The target is the antitoxin SocA-like Panacea domain-containing protein from Acidobacteriota (possibly one domain of it): MKDSQFFANPANLHFEFPLPDKEARFKELVLYISHQCTDDPTYSKIKLLKILFFADFESYGAHGVPITGLPYRKLPYGPCPVDFPRLQEEMLRNKQIQIFARRVYEHSSQRLFPLQEPTFDFVSARDISIVDGWVRFFWNKTAKEVSEYSHGKAWKVTKDAELIPYEAVFISDEPVTFEDLSRVKELASKYGWKL
The starting binder is a nanobody, numbered, like the target, sequentially along the chain shown: QVQLVESGGGSVQAGGSLRLSCAASGVTSSILAMGWFRQAPGKQREFVAAIYYRGGPTYYADSVKGRFTITRDNAKNTMYLQMDSLKPEDTAVYYCNAELEYGKGTYKNYWGQGTQVTVSS

Predicted starting complex, target first:
């Protein structure tokens, strides 16, 4: 299997990329996405995080380089950047965003409101073209729908709270051998490798 | 040093056409992609269009899709934006963007100074 061969060697998996200015790229995207989603009545933190995940992984899959290169972990509501809580706190402290809690049906959700404009010092037209596609794809979708969409094959084969390799974007519609993927995670755990 | 020079801006009546150019000079590495952003007075800069230098799709903002066409001339490191059926809301400063690769995982954005497009009713 093409996908099983792809994951057979854990040294070939990338869980993050040491891109220059990766955290600045993240912050520009948060501001940009929040501005673009001003009129999306269902925009929430969950939707933001999924737009970021799909944009990063699409960029890697299509072009060999992600936009931010941040590590993502599997959480119950879908993939989430590992550094998101710290980066959100930095953006709050620096008056870049404000967060409002909103009632959506019977659930509370958080909405990020941008207090600054994106400067576009770091992200490119290419990056924005990818992000804008996911902004449109998730437009007017509920947090539940977005979360369920993010529960694709890559999410399902990753253990809870573990890192998702960027190569997971290449998992085909054909069954991947879970033995190969489980083997990679087993070796990483056994030898203390960062996934 | 890398420089991006826009040209082709100007004034035109609604329904008219303009063609913008962006020439990249001083390029010593690979251009991955080029694109256009625009900024109208009192608004944030917004994405207009993008084109990849090694083949691949073009991308357009919904507000310009079907009216604008982005193309490239790789031999000249020049990108073009053909703007047809122009509307007053297309009035803005148009900025060229290029993303260059400087090796494994190293990328740098470059911006032009911008060119004014004014569409009158």
């Amino acid at each position: 299997m093409k996908d099983s061969q792809f994951f057979a060697n854990p040294a070939n998996l990338h869980f993050e990329f040491p891109l220059p200015d990766k955290e600045a790229r993240f912050k520009e995207l948060v501001l940009y996405i929040s501005h673009q989603c001003t009129d999306d009545p269902t925009y929430s933190k969950i939707k933001l995080l999924k737009i970021l995940f799909f944009a990063d992984f699409e960029s890697y899959g299509a072009h060999g380089v992600p936009i931010t290169g941040l590590p993502y972990r599997k959480l119950p509501y879908g993939p989430c950047p590992v550094d998101f809580p710290r980066l959100q706190e930095e953006m709050l402290r620096n008056k870049q965003i404000q967060i409002f809690a909103r009632r959506v049906y019977e659930h509370s959700s958080q909405r990020l409101f941008p207090l600054q404009e994106p400067t576009f010092d770091f992200v490119s037209a290419r990056d924005i073209s990818i992000v804008d596609g996911w902004v449109r794809f998730f437009w007017n979708k509920t947090a539940k729908e977005v979360s369920e969409y993010s529960h694709g094959k890559a999410w399902k084969v990753t253990k809870d709270a573990e890192l998702i390799p960027y190569e997971a974007v290449f998992i085909s519609d054909e069954p991947v051998t879970f033995e190969d993927l489980s083997r990679v995670k087993e070796l990483a755990s056994k030898y203390g490798w960062k996934l | 040093q890398v420089q991006l020079v826009e040209s082709g801006g100007g004034s035109v009546q609604a329904g008219g056409s303009l063609r913008l150019s962006c020439a990249a000079s001083g390029v010593t590495s690979s251009i991955l992609a080029m694109g256009w952003f625009r900024q109208a007075p009192g608004k944030q800069r917004e994405f207009v269009a993008a084109i990849y230098y090694r083949g691949g799709p073009t991308y357009y903002a919904d507000s310009v899709k079907g009216r604008f066409t982005i193309t490239r001339d790789n031999a000249k490191n020049t990108m073009y934006l053909q703007m047809d059926s122009l509307k007053p809301e297309d009035t803005a400063v148009y900025y060229c963007n290029a993303e260059l690769e400087y090796g494994k995982g190293t990328y740098k954005n470059y911006w032009g100074q911008g060119t004014q497009v004014t569409v009158s009713s």

Every structure and effect described here was computed, not measured: likely, but unverified.

With Tyr59→Ser in CDR2 and Asn109→Ala in CDR3, the overall complex was predicted to be far more loosely bound. In the starting design, Tyr59 packed against the target's Ser129, while Asn109 hydrogen-bonded to the backbone of the target's Phe122 and packed on Ser124. The model did not settle on a placement for the mutant, so no replacement contacts can be read. Both new side chains are smaller, and alanine cannot hydrogen-bond through its side chain, which probably cost contacts at both positions. The shares of the two cannot be separated. The starting design remained the reference.

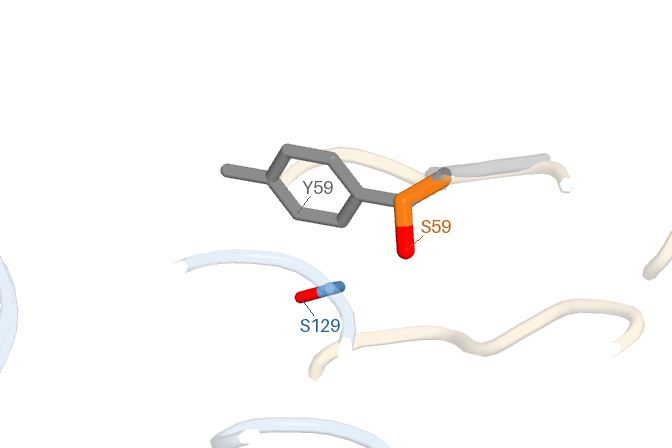
Tyr59→Ser close-up, with the old side chain in gray, the new one in orange and the target's Ser129 in blue; the mutant is laid onto the earlier design's pose. Throughout, dashed lines are the polar contacts of just the one model drawn; the text goes by what most predictions agree on, which may be fewer bonds.

Next came Tyr107→Arg, in CDR3, modelled against the starting design: predicted better. Tyr107 had packed only on the target's Val65. Arg107 kept that packing, hydrogen-bonded to the backbone of Ile67 and formed a salt bridge with Asp127, although it also sat near two like charges, Arg25 and Arg126. Nearby, the binder's Asn109 gained packing on Phe122. The attraction between Arg107 and Asp127 may well have outweighed the repulsion. This mutant became the current lead, with Arg107 carried forward.

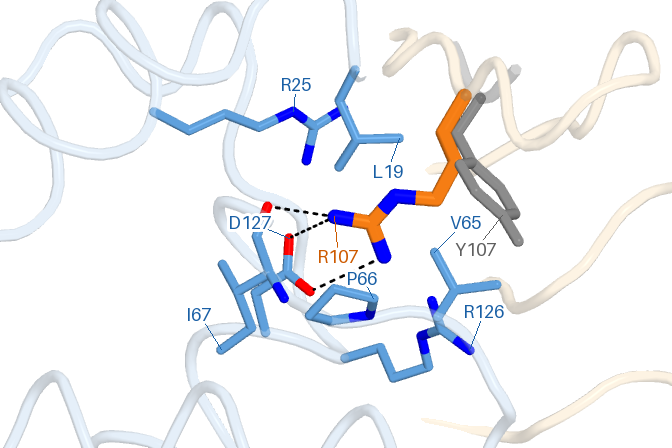
Tyr107→Arg close-up, with the target's Leu19, Arg25, Val65, Pro66, Ile67, Arg126 and Asp127.

The Tyr53→Arg variant, set against the current lead, was predicted to be a much weaker binder of the target. Tyr53 lies in CDR2, beside the contact residue Tyr52, but had no steady contact of its own with the target. No reliable placement emerged for the mutant, so the contacts do not explain the size of the loss. Tyr53 was kept.

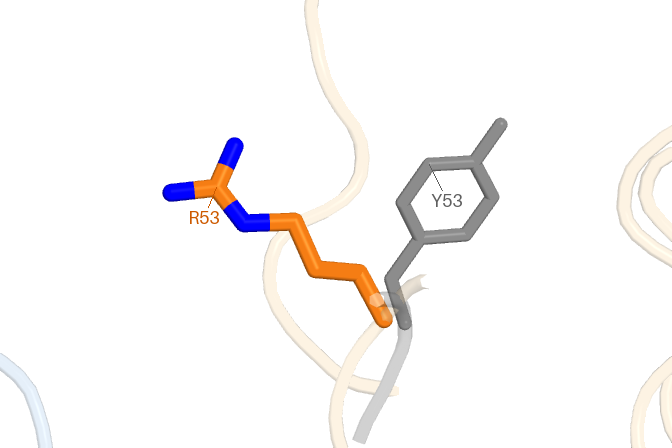
Tyr53→Arg close-up; no target residue is close enough to be drawn.

With Glu99→Arg and Asn109→Tyr, both in CDR3, the overall complex was predicted to be far more loosely bound. Glu99 had hydrogen-bonded to the target's Ser124 and paired with Arg126, despite lying near the like-charged Asp127. Asn109 had hydrogen-bonded to the backbone of Val123 and packed on Phe122 and Ser124. The mutant had no dependable pose. Reversing the charge at 99 would set arginine against Arg126, a likely penalty, but the bulkier Tyr109 arrived at the same time and the blame cannot be divided. The current lead stood.

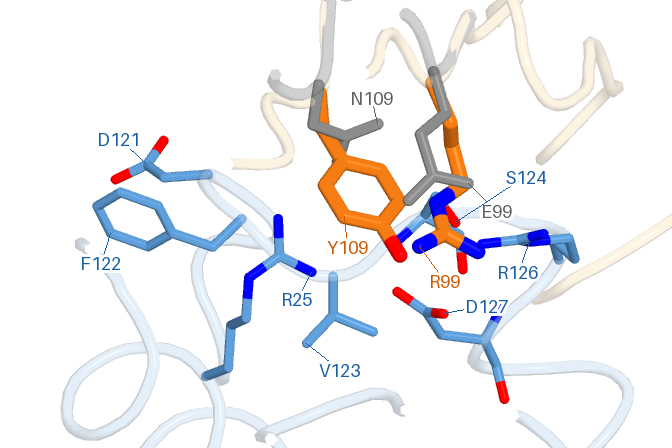
Glu99→Arg and Asn109→Tyr close-up, laid onto the earlier design's pose, with the target's Arg25, Asp121, Phe122, Val123, Ser124, Arg126 and Asp127.

Then Tyr59→Asp together with Arg107→Tyr, against the current lead: predicted worse. Asp59 still touched Ser129, now with a hydrogen bond, and formed a salt bridge with the target's Lys190, which Tyr59 had packed against. Tyr107, the original residue restored, packed on Leu19, Arg25 and Val65 and hydrogen-bonded to Arg25 and to the backbones of Pro66 and Ile67. What disappeared was the salt bridge to Asp127, along with Asn109's packing on Phe122. Losing the positive charge at 107 is a plausible cause, since tyrosine had already trailed arginine there when tested alone; the effect of Asp59 stays unresolved. Neither substitution was kept.

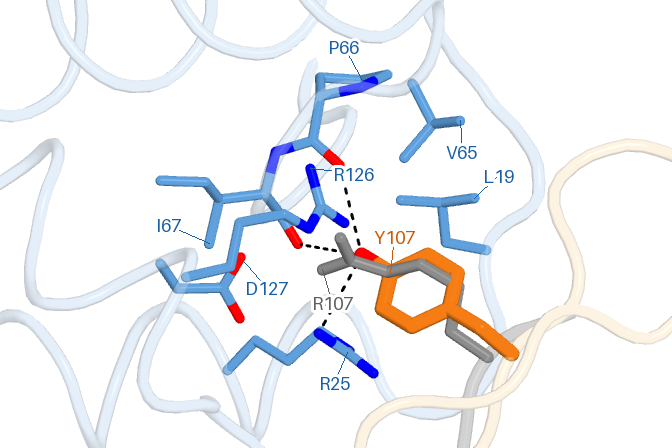
Arg107→Tyr close-up, with the target's Leu19, Arg25, Val65, Pro66, Ile67, Arg126 and Asp127.

The Ala33→Gln variant, set against the current lead, was predicted to be a much weaker binder of the target. Ala33, in CDR1, had simply packed on the target's Arg126. Gln33 kept that contact and added hydrogen bonds to Ser124 and to the backbone of Arg126, while the binder's Gln44 gained packing on Pro118. Yet Asn97 lost its hydrogen bond to the backbone of Ala125, Glu99 lost its salt bridge with Arg126, and Asn109 lost Phe122. The larger polar side chain probably disturbed its neighbors more than its own new bonds repaid. Ala33 stayed.

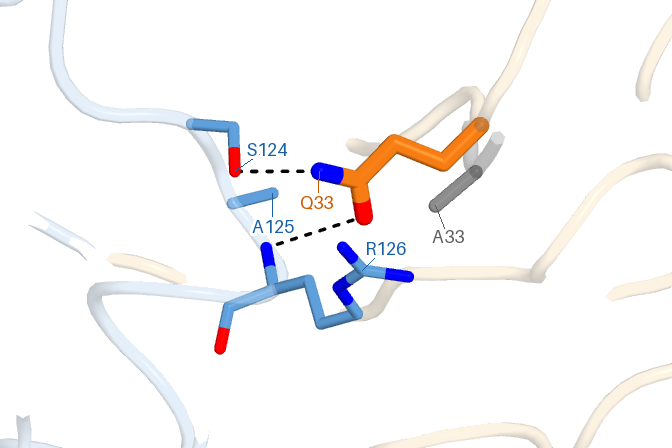
Ala33→Gln close-up, with the target's Ser124, Ala125 and Arg126.

With Gly35→Leu in CDR1 and Glu99→Asp in CDR3, the overall complex was predicted to be far more loosely bound. Gly35 had made only marginal contact with the target's Ala125; Glu99 held its bonds to Ser124 and Arg126. No trustworthy pose came out. Aspartate keeps the negative charge but is shorter, and leucine adds bulk where there had been no side chain, so either could have upset the fit. The current lead was unchanged.

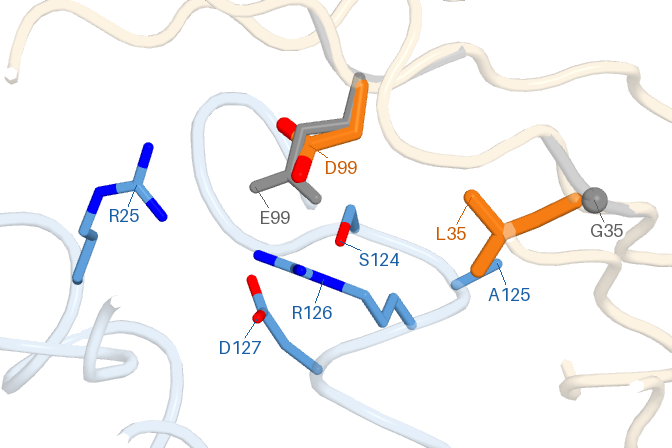
Gly35→Leu and Glu99→Asp close-up, laid onto the earlier design's pose, with the target's Arg25, Ser124, Ala125, Arg126 and Asp127.

Gly105→Arg with Arg107→Tyr, both in CDR3, was compared with the current lead: predicted worse. Gly105 had scarcely met the target's Leu19, whereas Arg105 packed on Phe17. Tyr107 kept Val65 and hydrogen-bonded to the backbone of His63, but the salt bridge to Asp127 was gone, and so was Asn109's packing on Phe122. Tyr59 gained packing on Asp132 and a hydrogen bond to Arg136. These gains apparently did not make up for the lost charge pairing at 107, though Arg105 may have contributed to the deficit. Gly105 and Arg107 were retained.

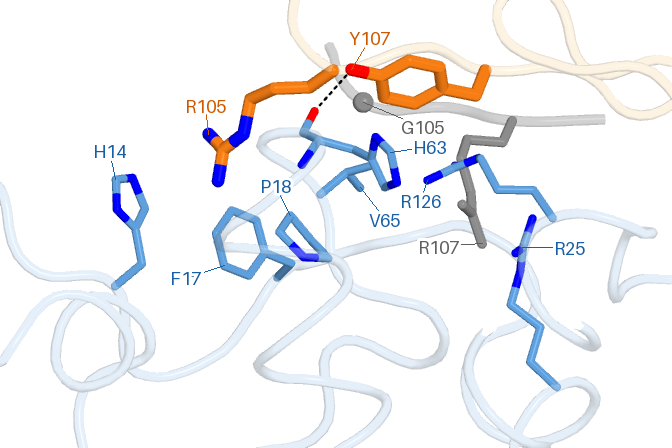
Gly105→Arg and Arg107→Tyr close-up, with the target's His14, Phe17, Pro18, Arg25, His63, Val65 and Arg126.

The Glu99→Lys and Arg107→Tyr variant, set against the current lead, was predicted to be a much weaker binder of the target. It gave up Glu99's bonds to Ser124 and Arg126 and Arg107's salt bridge with Asp127, and the model offered no confident arrangement in return. Lysine at 99 would probably repel Arg126, much as arginine would. Since Tyr107 had come with smaller losses in earlier mutants, position 99 is the likelier source of the large drop, though this pair does not prove it. The lead carried on as before.

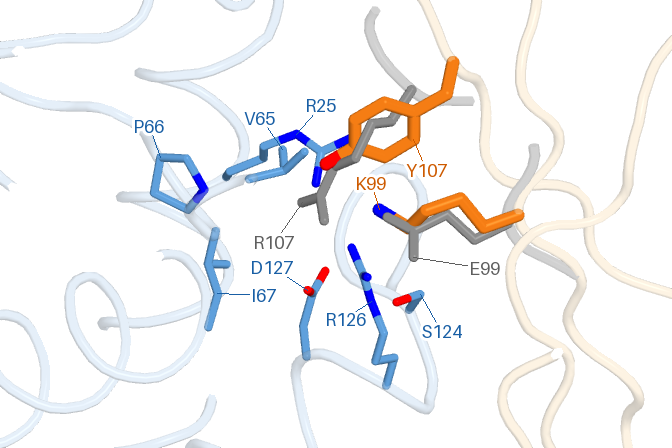
Glu99→Lys and Arg107→Tyr close-up, laid onto the earlier design's pose, with the target's Arg25, Val65, Pro66, Ile67, Ser124, Arg126 and Asp127.

With Ala50→Leu in CDR2 and Arg107→His in CDR3, the overall complex was predicted to be more loosely bound. Leu50 kept Ala50's packing on the target's Ala125 and extended it to Arg126. His107 still packed on Val65 and hydrogen-bonded to Arg126, but lost both the salt bridge to Asp127 and the hydrogen bond to the backbone of Ile67. Gln44 gained Pro118 while Asn109 lost Phe122. The missing charge pair at 107 may account for some of the decline; the part played by Leu50 is unknown. Both substitutions were dropped.

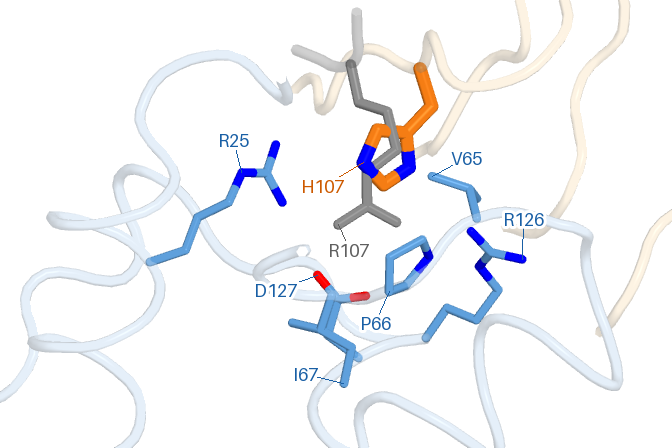
Arg107→His close-up, with the target's Arg25, Val65, Pro66, Ile67, Arg126 and Asp127.

Asn109→Pro was tried alone against the current lead: predicted far worse. Asn109 had packed on Phe122 and Ser124 and hydrogen-bonded to the backbone of Val123. Proline's side chain cannot form such a hydrogen bond, a likely reason for the loss, although no clear pose was available to show what replaced it. Asn109 was kept.

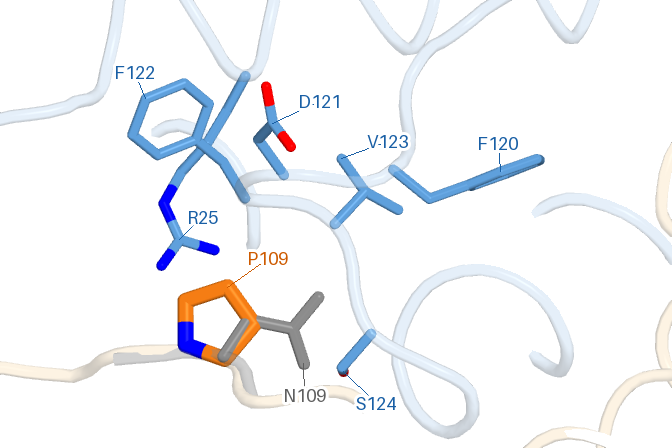
Asn109→Pro close-up, laid onto the earlier design's pose, with the target's Arg25, Phe120, Asp121, Phe122, Val123 and Ser124.

The Glu99→Tyr variant, set against the current lead, was predicted to be a much weaker binder of the target. This time position 99 changed by itself. Tyrosine carries no negative charge to pair with Arg126, which probably explains much of the damage; the mutant's own contacts could not be modelled with confidence. Glu99 remained in place.

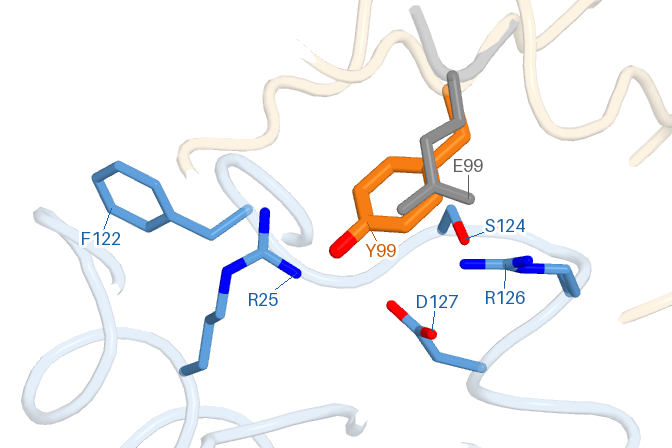
Glu99→Tyr close-up, laid onto the earlier design's pose, with the target's Arg25, Phe122, Ser124, Arg126 and Asp127.

With Asn97→Phe, in CDR3, the overall complex was predicted to be far more loosely bound. Asn97 had packed on the target's Ser124 and hydrogen-bonded to the backbone of Ala125. Phenylalanine is larger and has no polar group in its side chain, so that hydrogen bond was presumably lost. No firm pose showed anything in compensation. The lead kept Asn97.

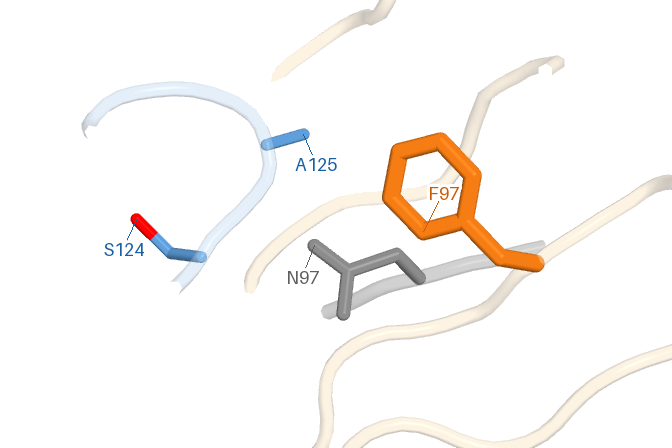
Asn97→Phe close-up, with the target's Ser124 and Ala125.

Pro57→Ser in CDR2 and Arg107→Pro in CDR3 followed, judged against the current lead: predicted better. Pro57 had packed on the target's Lys190 and Tyr191; Ser57 instead hydrogen-bonded to the backbone of Lys190. Pro107 made no steady contact, so Arg107's salt bridge to Asp127 vanished, as did Asn109's packing on Phe122. The binder also shifted on the target, and Tyr52 gained packing on Ser129 and Lys190 plus a hydrogen bond to Lys190. Those new CDR2 contacts may have repaid the losses in CDR3, but the pair was never split. It does show that the bridge to Asp127 was dispensable in this new pose. Ser57 and Pro107 both entered the current lead.

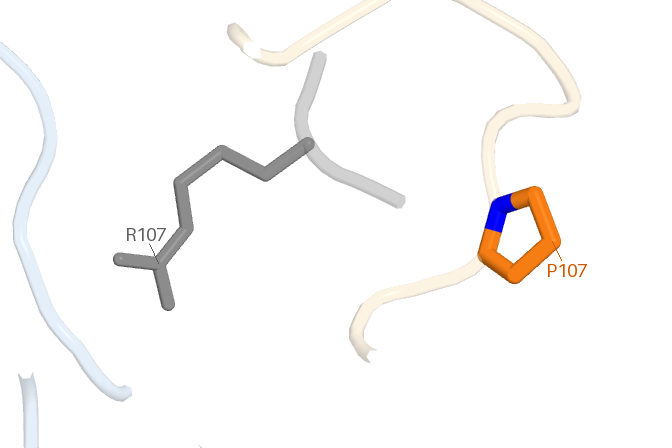
Arg107→Pro close-up, with the old binder laid onto the new pose; no target residue is close enough to be drawn.

The Tyr52→Asp and Lys108→Phe variant, set against the current lead, was predicted to be a weaker binder of the target. Tyr52, in CDR2, had packed on His63, Arg126, Ser129, Lys190 and Tyr191, with hydrogen bonds to Ser129 and Lys190. Asp52 held on to His63 and formed a salt bridge with Arg126, but reached none of the others. In CDR3, Lys108 had paired with Asp127 while sitting near Arg25 and Arg126; Phe108 found no steady contact. The pose moved again, and a few new contacts, including a hydrogen bond from Leu32's backbone to Arg126, did not offset the change. Aspartate's smaller, non-aromatic side chain probably covers less of the target, though Phe108 may share the blame. Tyr52 and Lys108 were kept.

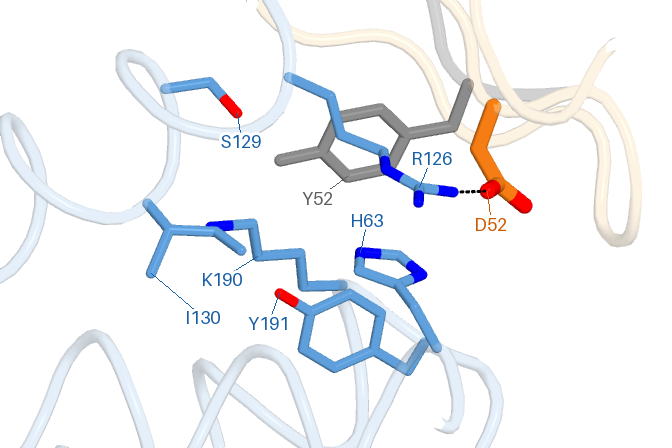
Tyr52→Asp close-up, with the target's His63, Arg126, Ser129, Ile130, Lys190 and Tyr191.

With Tyr59→Arg in CDR2 and Tyr102→Leu in CDR3, the overall complex was predicted to be more tightly bound. Locally, contacts were lost: Arg59 kept its packing on Ser129 but not Tyr59's contacts with Asp132 and Arg136, and Leu102 lacked Tyr102's packing on Leu19 and Pro20 and its hydrogen bond to the backbone of Pro18. Elsewhere the shifted pose brought a salt bridge between the binder's Arg54 and the target's Glu186, and extra packing by Phe47 on Ser129 and Asn97 on Ala125. Tyr52, however, lost its packing on Ser129 and its hydrogen bond to Lys190. The new charge pair may have helped, but the contacts do not fully explain the gain, nor divide it between the two substitutions. Both were adopted.

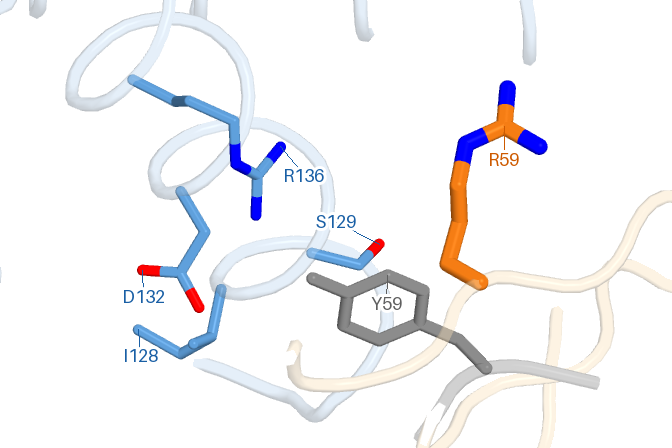
Tyr59→Arg close-up, with the target's Ile128, Ser129, Asp132 and Arg136.

That was the last mutant, and it is the best design overall, predicted to bind far better than the start. It carries Pro57→Ser, Tyr59→Arg, Tyr102→Leu and Tyr107→Pro: QVQLVESGGGSVQAGGSLRLSCAASGVTSSILAMGWFRQAPGKQREFVAAIYYRGGSTRYADSVKGRFTITRDNAKNTMYLQMDSLKPEDTAVYYCNAELELGKGTPKNYWGQGTQVTVSS

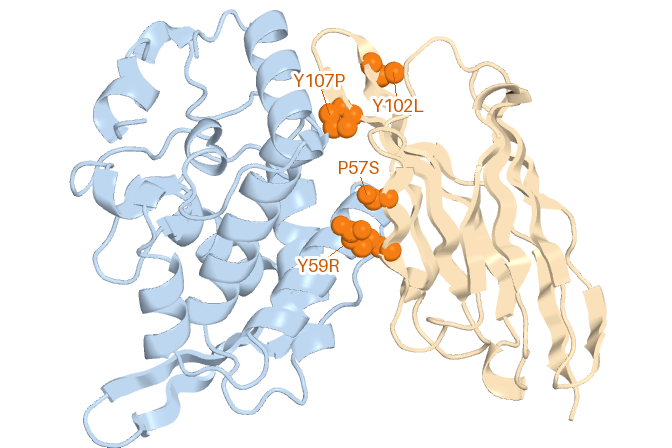
The whole final complex, with the target in pale blue, the binder in pale orange and the side chains that differ from the start as orange spheres.

What this target wants, as far as the predictions go, is first a polar, precisely fitted CDR3 facing its Phe122 to Arg126 stretch. They favor glutamate at 99, which meets Ser124 and Arg126: tyrosine alone was far worse, and arginine, lysine and aspartate each appeared in far weaker pairs. They favor asparagine at 109, where proline alone failed badly and alanine and tyrosine did so in combination, and asparagine at 97, where phenylalanine did. The common thread is a side chain able to hydrogen-bond to the target's backbone.

Next to this, small residues look best. Ala33 should stay small, since glutamine disrupted its neighbors despite making new bonds. Gly35 and Ala50 are probably best left alone too, though their leucine versions were tested only alongside other changes.

In CDR2, an aromatic, hydrogen-bonding Tyr52 is favored over aspartate, with the caveat that Lys108 changed too. Tyr53 is worth keeping even though its contacts do not say why. Position 59 accepted arginine in a winning pair, while serine and aspartate sat in losing ones. Serine at 57 also came with a gain, not separately tested.

Position 107 is more adaptable. Arginine beat tyrosine outright, and proline did better still alongside Ser57 in a shifted pose, so no single contact there seems essential. Leucine at 102 was likewise acceptable in company.

Around these, the final model has Phe37, Arg45, Phe47 and Trp111 covering the target's Phe120, Ala125 and Ile128 region, while Asp62, Arg54 and Glu101 pair with Arg136, Glu186 and Lys190. None of these seven was varied, so keeping them is a sensible default, not a tested lesson. Above all, the predictions advise against placing positive charge at 99 facing Arg126, adding bulk at 33, or giving up the hydrogen-bonding side chains at 97 and 109.